Q: The target is an aspartyl-phosphate phosphatase of the Spo0E family from an unclassified Synechococcus, or possibly one domain of it: MDKAIREQHEQKINYLLSKRKHIEETSGYRVHPDLKLAYSWISDEIKHLKQKIYEQDHLQYEQKTE

The starting binder is a nanobody of 118 residues: QVKLEESGGGLVQAGGSLRLSCAASGRTSSIDAMGWFRQTPGKERELVAAINIRTGRTHYADSVKGRFTISRDNAKSTVYLQMNSLKPEDTAVYYCAAATLARILPYWGPGTQVTVSS

The two are predicted to dock like this:
Amino acid sequence: MDKAIREQHEQKINYLLSKRKHIEETSGYRVHPDLKLAYSWISDEIKHLKQKIYEQDHLQYEQKTE
Amino acid sequence: QVKLEESGGGLVQAGGSLRLSCAASGRTSSIDAMGWFRQTPGKERELVAAINIRTGRTHYADSVKGRFTISRDNAKSTVYLQMNSLKPEDTAVYYCAAATLARILPYWGPGTQVTVSS
Repeated sequence: MDKAIREQHEQKINYLLSKRKHIEETSGYRVHPDLKLAYSWISDEIKHLKQKIYEQDHLQYEQKTE
Repeated sequence: QVKLEESGGGLVQAGGSLRLSCAASGRTSSIDAMGWFRQTPGKERELVAAINIRTGRTHYADSVKGRFTISRDNAKSTVYLQMNSLKPEDTAVYYCAAATLARILPYWGPGTQVTVSS
């Protein structure tokens, strides 16, 4: 994964964090039931993208030390 | 826009099975997740099962784990809810829903009635 793709993942994470914050703010102290599909999917996608960045950083580190 | 259409609802005896289908049409490439909700009169609508369209990862409400299975077809425009070991408390209107990045509220189907008799 090159540097440009990593930056695209980071930008998407930031956008998804903004969307999730908006759901939290419009829902008060609990997520409205009708928004739970979007909330769950956004949370899963953030986790997925963070894992992809971690794996790319780990691979680059291993290649450097060899 | 996205349009959703459920089928497969009906009347079934307790312990029986039903399979719900939800066909998506329109801008289906924008759909990131789909799920099934259910609602009984006087209660809040609840998320029953969800699937990430891209990865296939699933999520279930505790009340249906081990009994219900959400799946998708190879075309990724249709999702299914296989409902086994049905109980009278599963009686509800079941709604298909689709989530996109563009909006917070999901797209909804019109709903299909599932009635489980004792």

Where does it sit?

A: On a helical surface. The target's W41 is surrounded by binder residues D32 and A33 from CDR1, N52 from CDR2 and L101 from CDR3. The target's L37 meets the binder's F37, L47 and A99, and the target's D34 forms a salt bridge with framework residue R45. Numbering is sequential along each chain and follows no antibody scheme. All structures and effects on binding here are a prediction model's estimates, not measurements.

Q: Call the best binder so far the template. Is a mutant with A to M at position 99 and R to K at position 103 a stronger binder?

A: No, it's predicted to bind about as well, so the template stays. In CDR3, M99 keeps alanine's contacts with the target's L37 and A38 and also reaches W41, without evident benefit. Position 103 makes no lasting contact with either side chain.

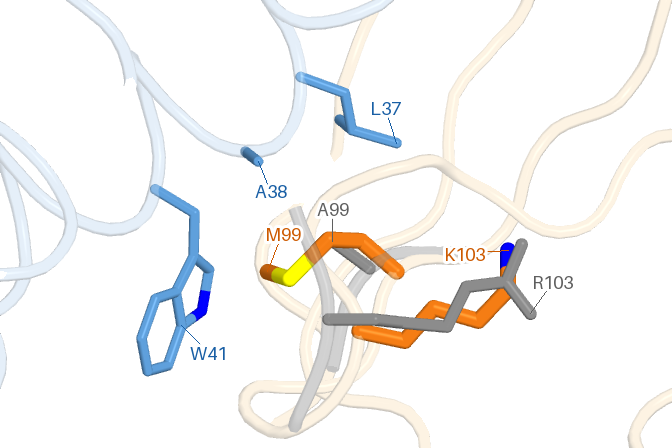
A to M at position 99 and R to K at position 103, with old side chains gray, new ones orange and target residues L37, A38 and W41 blue. These views use one predicted model apiece and draw its polar contacts as dashes; the text follows the consensus of the predictions, so the two can differ.

Q: Does I to L at position 104 with L to G at position 105 improve binding, or is it a liability?

A: It improves predicted binding, and both CDR3 replacements enter the template. I104 lies against the target's H22, I23 and L35, whereas L104 meets K19, I23, A38 and I42. Glycine gives up most of L105's contact with the target's L35. Leucine branches farther from the backbone and may fit better, or glycine may let the loop settle; the two effects aren't separated.

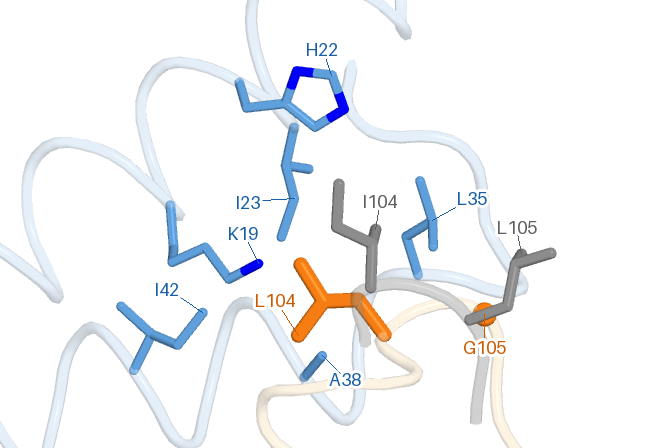
I to L at position 104 and L to G at position 105, with target residues K19, H22, I23, L35, A38 and I42.

Q: Verdict on D to E at position 32, L to S at position 101 and L to I at position 104?

A: Strongly detrimental in the prediction, with no reliable binding arrangement. In the template, D32 touches the target's W41, L101 covers Y15 and W41, and L104 fills the neighboring patch. A small, polar serine plausibly leaves those aromatic rings exposed, though any of the three replacements could contribute.

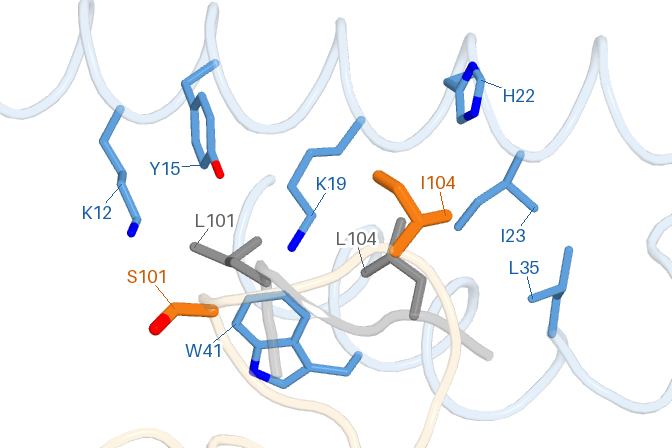
L to I at position 104 and L to S at position 101, with target residues including Y15, K19, I23 and W41.

Q: Is the version with R to Y at position 54 a better binder than the template?

A: No, it's predicted to be far poorer and can't be placed with confidence. R54, in CDR2, has no persistent target contact in this template, so the contacts don't explain the loss.

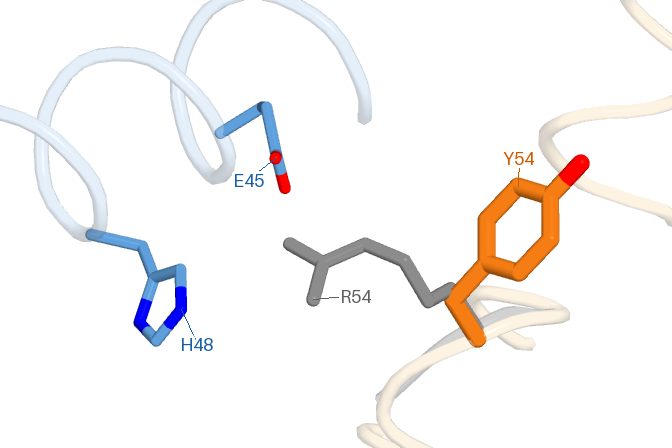
R to Y at position 54, with target residues E45 and H48.

Q: Is the mutant with D to S at position 32, G to D at position 35 and N to S at position 52 a stronger binder?

A: No, it's expected to be much weaker, and its placement is uncertain. The binder's D32 and N52 both rest against the target's W41, and serines may be too short to do so. G35, in CDR1, grazes the target's L37, so aspartate would probably put a charge beside a hydrophobic side chain.

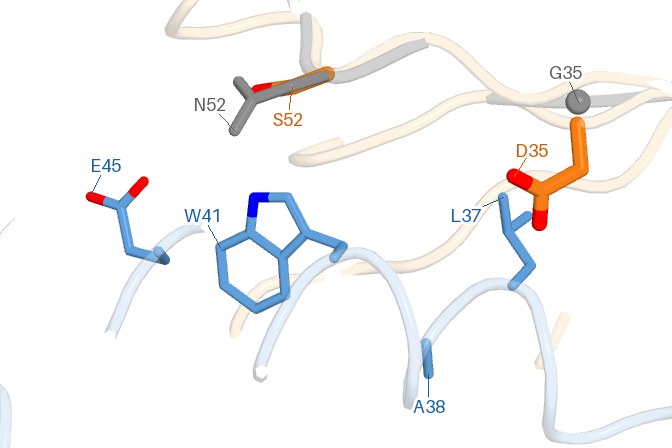
G to D at position 35 and N to S at position 52, laid onto the template's pose, with target residues L37, A38, W41 and E45.

Q: Do A to P at position 33, L to V at position 104 and P to K at position 106 improve binding, or are they a liability?

A: They're a serious predicted liability, leaving no convincing complex. The template's A33 contacts the target's L37 and W41, L104 reaches across to K19 and I42, and P106 only brushes D34. Valine may fall short of leucine's reach, and adding one proline while removing another could reshape both loops.

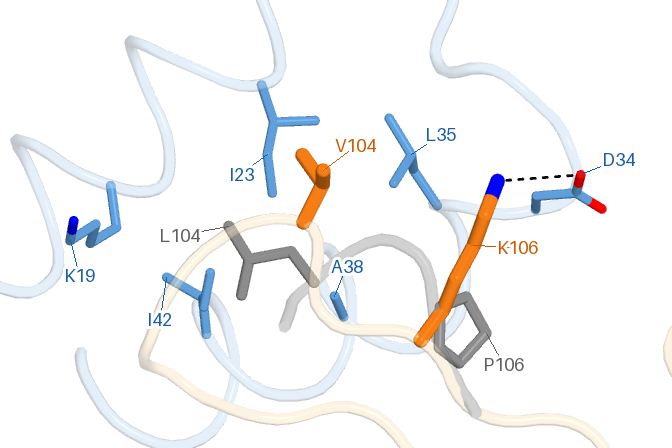
L to V at position 104 and P to K at position 106, with target residues including K19, I23, D34 and I42.

Q: Verdict on A to I at position 33, G to I at position 35 and A to D at position 98?

A: Highly detrimental as modelled, with no dependable pose. All three original residues are small and lie near the target's L37. Two bulky side chains and a carboxylate may spoil the space that receives that leucine.

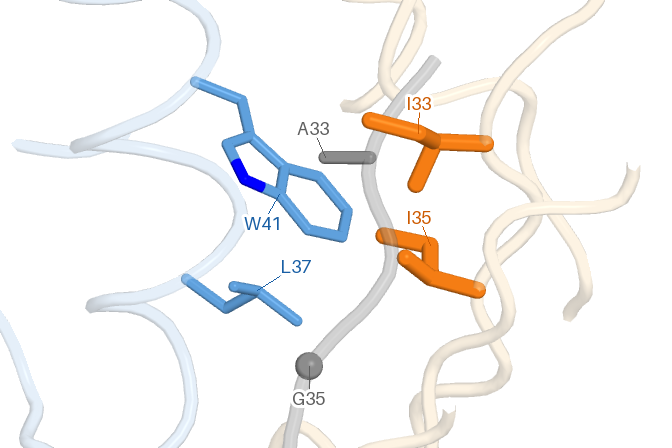
A to I at position 33 and G to I at position 35, with target residues L37 and W41.

Q: Does L to N at position 104 make a better binder than the template?

A: No, a far poorer one by prediction, with no clear docking position. Leucine contacts the target's K19, I23, A38 and I42. Asparagine is similar in size but polar, and as the only replacement it suggests that this patch needs a hydrophobic partner.

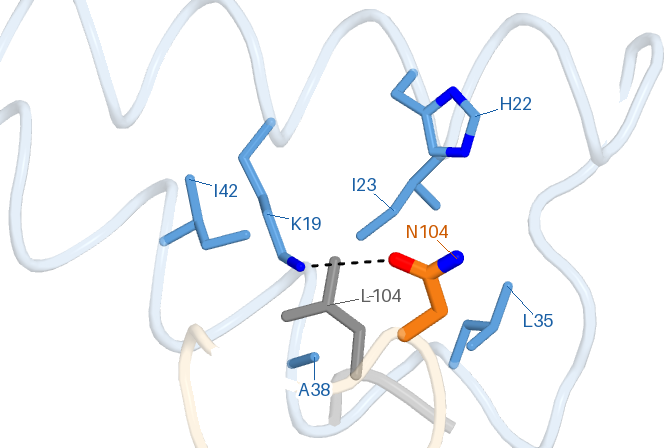
L to N at position 104, with target residues K19, H22, I23, L35, A38 and I42.

Q: Is the mutant with A to S at position 50, R to Y at position 54 and T to P at position 55 a stronger binder?

A: Yes, it's predicted to be stronger, and it becomes the template. S50 skims the target's L37 as alanine does, Y54 just reaches the target's H48, and position 55 still has no steady contact. The binder's unchanged N52 gains a hydrogen bond to the target's D44. Since Y54 alone fares so badly, its neighbors seem to matter, perhaps because proline restricts the shape of CDR2.

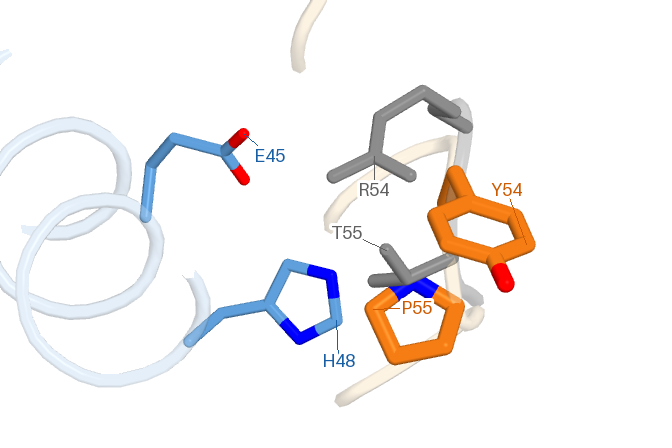
R to Y at position 54 and T to P at position 55, with target residues E45 and H48.

Q: Do D to V at position 32, A to E at position 98 and L to I at position 104 help binding, or are they a liability?

A: They're a major liability in the model, which finds no trustworthy pose. In the current template, D32 meets the target's W41, A98 lightly touches L37, and L104 now lies against H22 and I23. Glutamate beside the target's L37 could be costly, but its effect can't be told apart from the others.

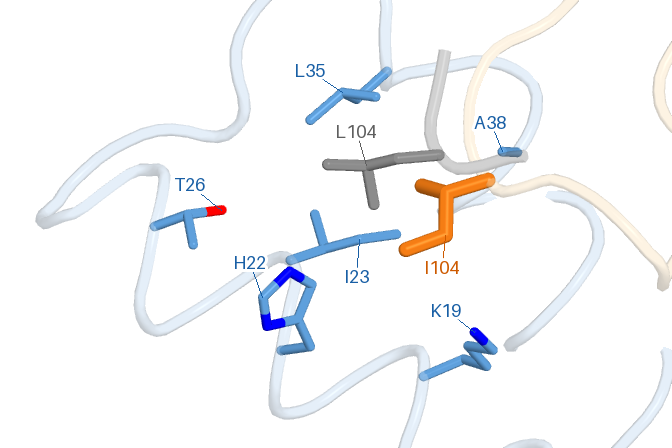
L to I at position 104, with target residues including K19, H22, I23 and A38.

Q: Verdict on N to S at position 52 and A to G at position 99?

A: Very detrimental to predicted binding, and the complex is poorly defined. N52 contacts the target's W41 and hydrogen bonds to D44, while A99 sits on the target's L37 and A38. Shortening both probably removes support from the center of the interface.

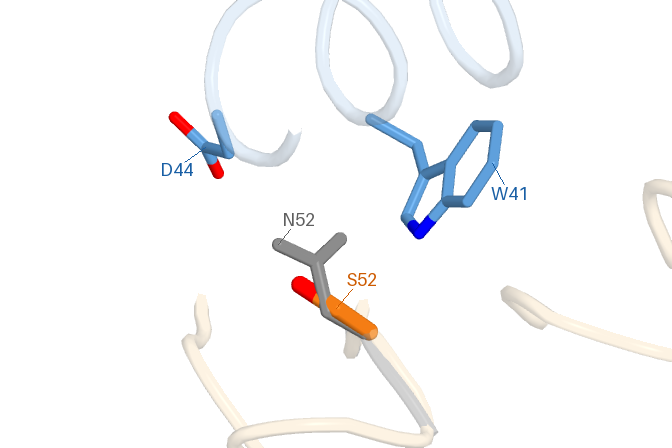
N to S at position 52, laid onto the template's pose, with target residues W41 and D44.

Q: Is the version with G to T at position 35, A to V at position 99 and P to R at position 106 better than the template?

A: No, it's computed to be a far poorer binder, without a credible pose. The template's G35 and A99 both border the target's L37, and P106 is at the edge of the target's D34. Crowding around that leucine is one possible cause, and losing proline's constraint on CDR3 is another.

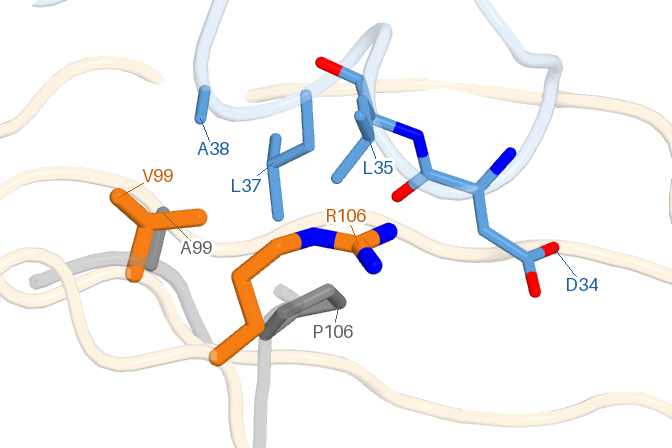
P to R at position 106 and A to V at position 99, laid onto the template's pose, with target residues D34, L35, L37 and A38.

Q: Is the mutant with only A to V at position 99 a stronger binder?

A: Yes, stronger in the prediction, and V99 joins the template. Valine meets the same target residues, L37 and A38, and probably fills the space more fully. Elsewhere, Y54 settles against the target's H48, L104 trades the target's I23 for W41, and A33 loses the target's L37. The previous mutant's loss therefore seems to involve position 35, position 106 or their combination with valine.

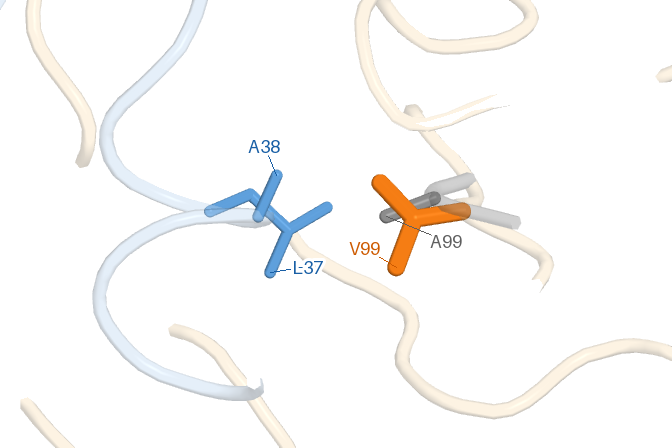
A to V at position 99, with target residues L37 and A38.

Q: Does V to R at position 99 with L to F at position 101 improve binding, or is it a liability?

A: It's a predicted liability, and the binder docks differently. R99 leaves the target's L37 and A38 for K19, W41 and I42, forming a salt bridge with E45 but approaching the positive K12. F101 keeps the target's Y15 and loses W41. The new salt bridge apparently doesn't make up for the disturbed packing.

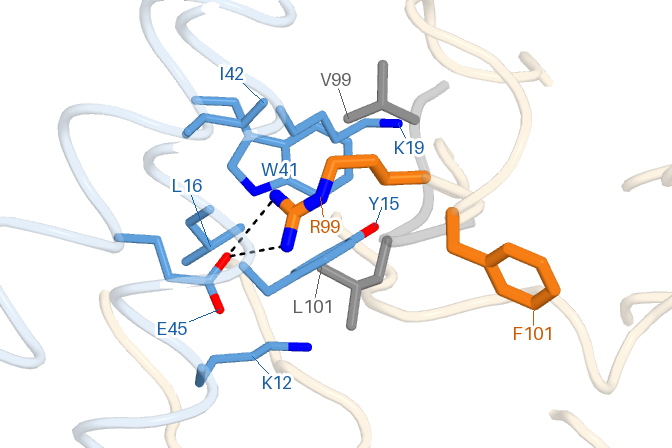
V to R at position 99 and L to F at position 101, with target residues including K12, Y15, W41 and E45.

Q: Verdict on L to M at position 101 and G to V at position 105?

A: Neutral as predicted, so neither is kept. M101 retains the target's Y15 and W41, adding contact with K12 and a backbone hydrogen bond to Y15. V105, like glycine, hardly reaches the target's L35. Meanwhile L104 loses the target's W41, which may offset the gains.

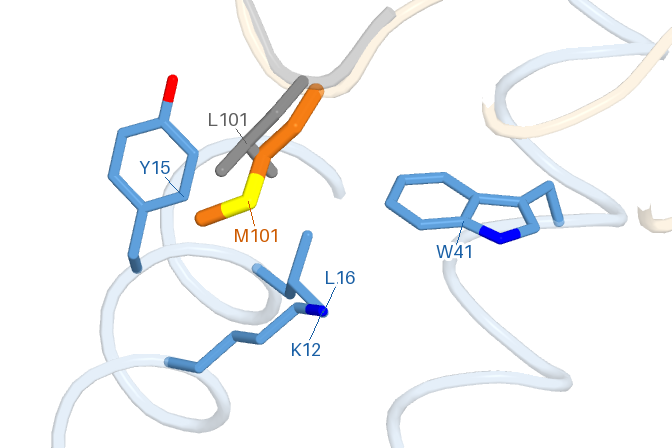
L to M at position 101, with target residues K12, Y15, L16 and W41.

Q: Is the version with D to E at position 32 and P to M at position 106 a better binder than the template?

A: No, it's expected to be poorer. E32 touches the target's W41 just as aspartate does. M106 exchanges proline's slight contact with the target's D34 for packing against L37, but L104 loses the target's A38. Proline may help hold CDR3 in place, though it is never replaced alone.

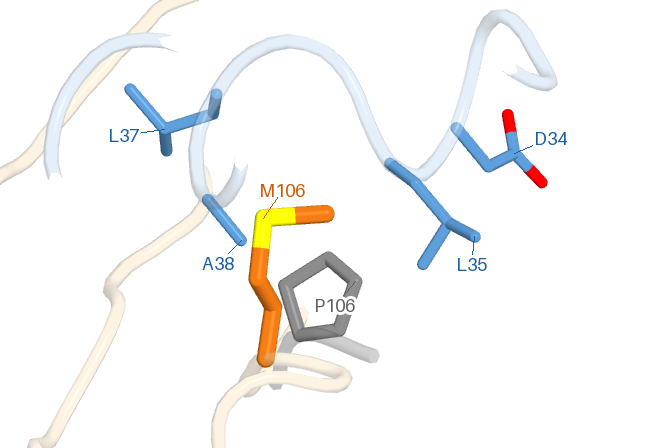
P to M at position 106, with target residues D34, L35, L37 and A38.

Q: Which design comes out best overall?

A: The current template: QVKLEESGGGLVQAGGSLRLSCAASGRTSSIDAMGWFRQTPGKERELVASINIYPGRTHYADSVKGRFTISRDNAKSTVYLQMNSLKPEDTAVYYCAAVTLARLGPYWGPGTQVTVSS

It carries A to S at position 50, R to Y at position 54, T to P at position 55, A to V at position 99, I to L at position 104 and L to G at position 105. It's predicted to bind far better than the starting design, with moderate confidence in the interface.

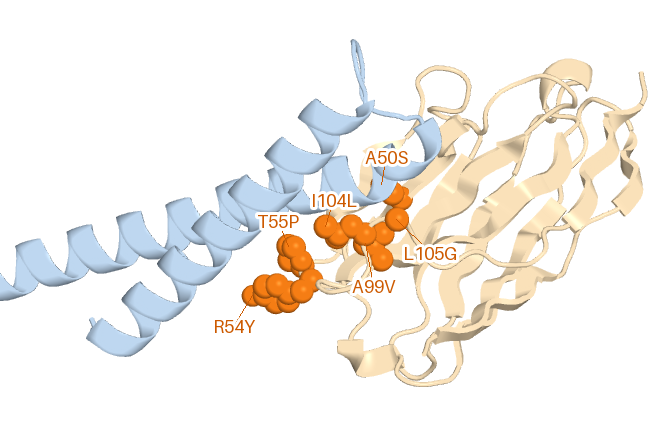
The whole final complex, with the target pale blue, the binder pale orange and side chains that differ from the start as orange spheres.

Q: What does this target want from a binder?

A: The predictions favor aliphatic side chains in CDR3: valine at position 99 against the target's L37 and A38, leucine at 101 against Y15 and W41, and leucine at 104 against K19, A38, W41 and I42. Methionine also seems tolerated at 101.

Around that core, the favored binder keeps D32, A33 and N52 against the target's W41. Its N52, R57 and H59 make polar contacts with the target's D44, and its Y54, accompanied by S50 and P55, rests on the target's H48. Framework residues F37, R45 and W108 hold the target's D34.

The predictions argue against a polar residue such as asparagine at binder position 104. Less certainly, because these replacements come in combinations, they disfavor bulk or charge at 33, 35 and 98, serine at 52 or 101, glycine or arginine at 99, and giving up D32 or P106.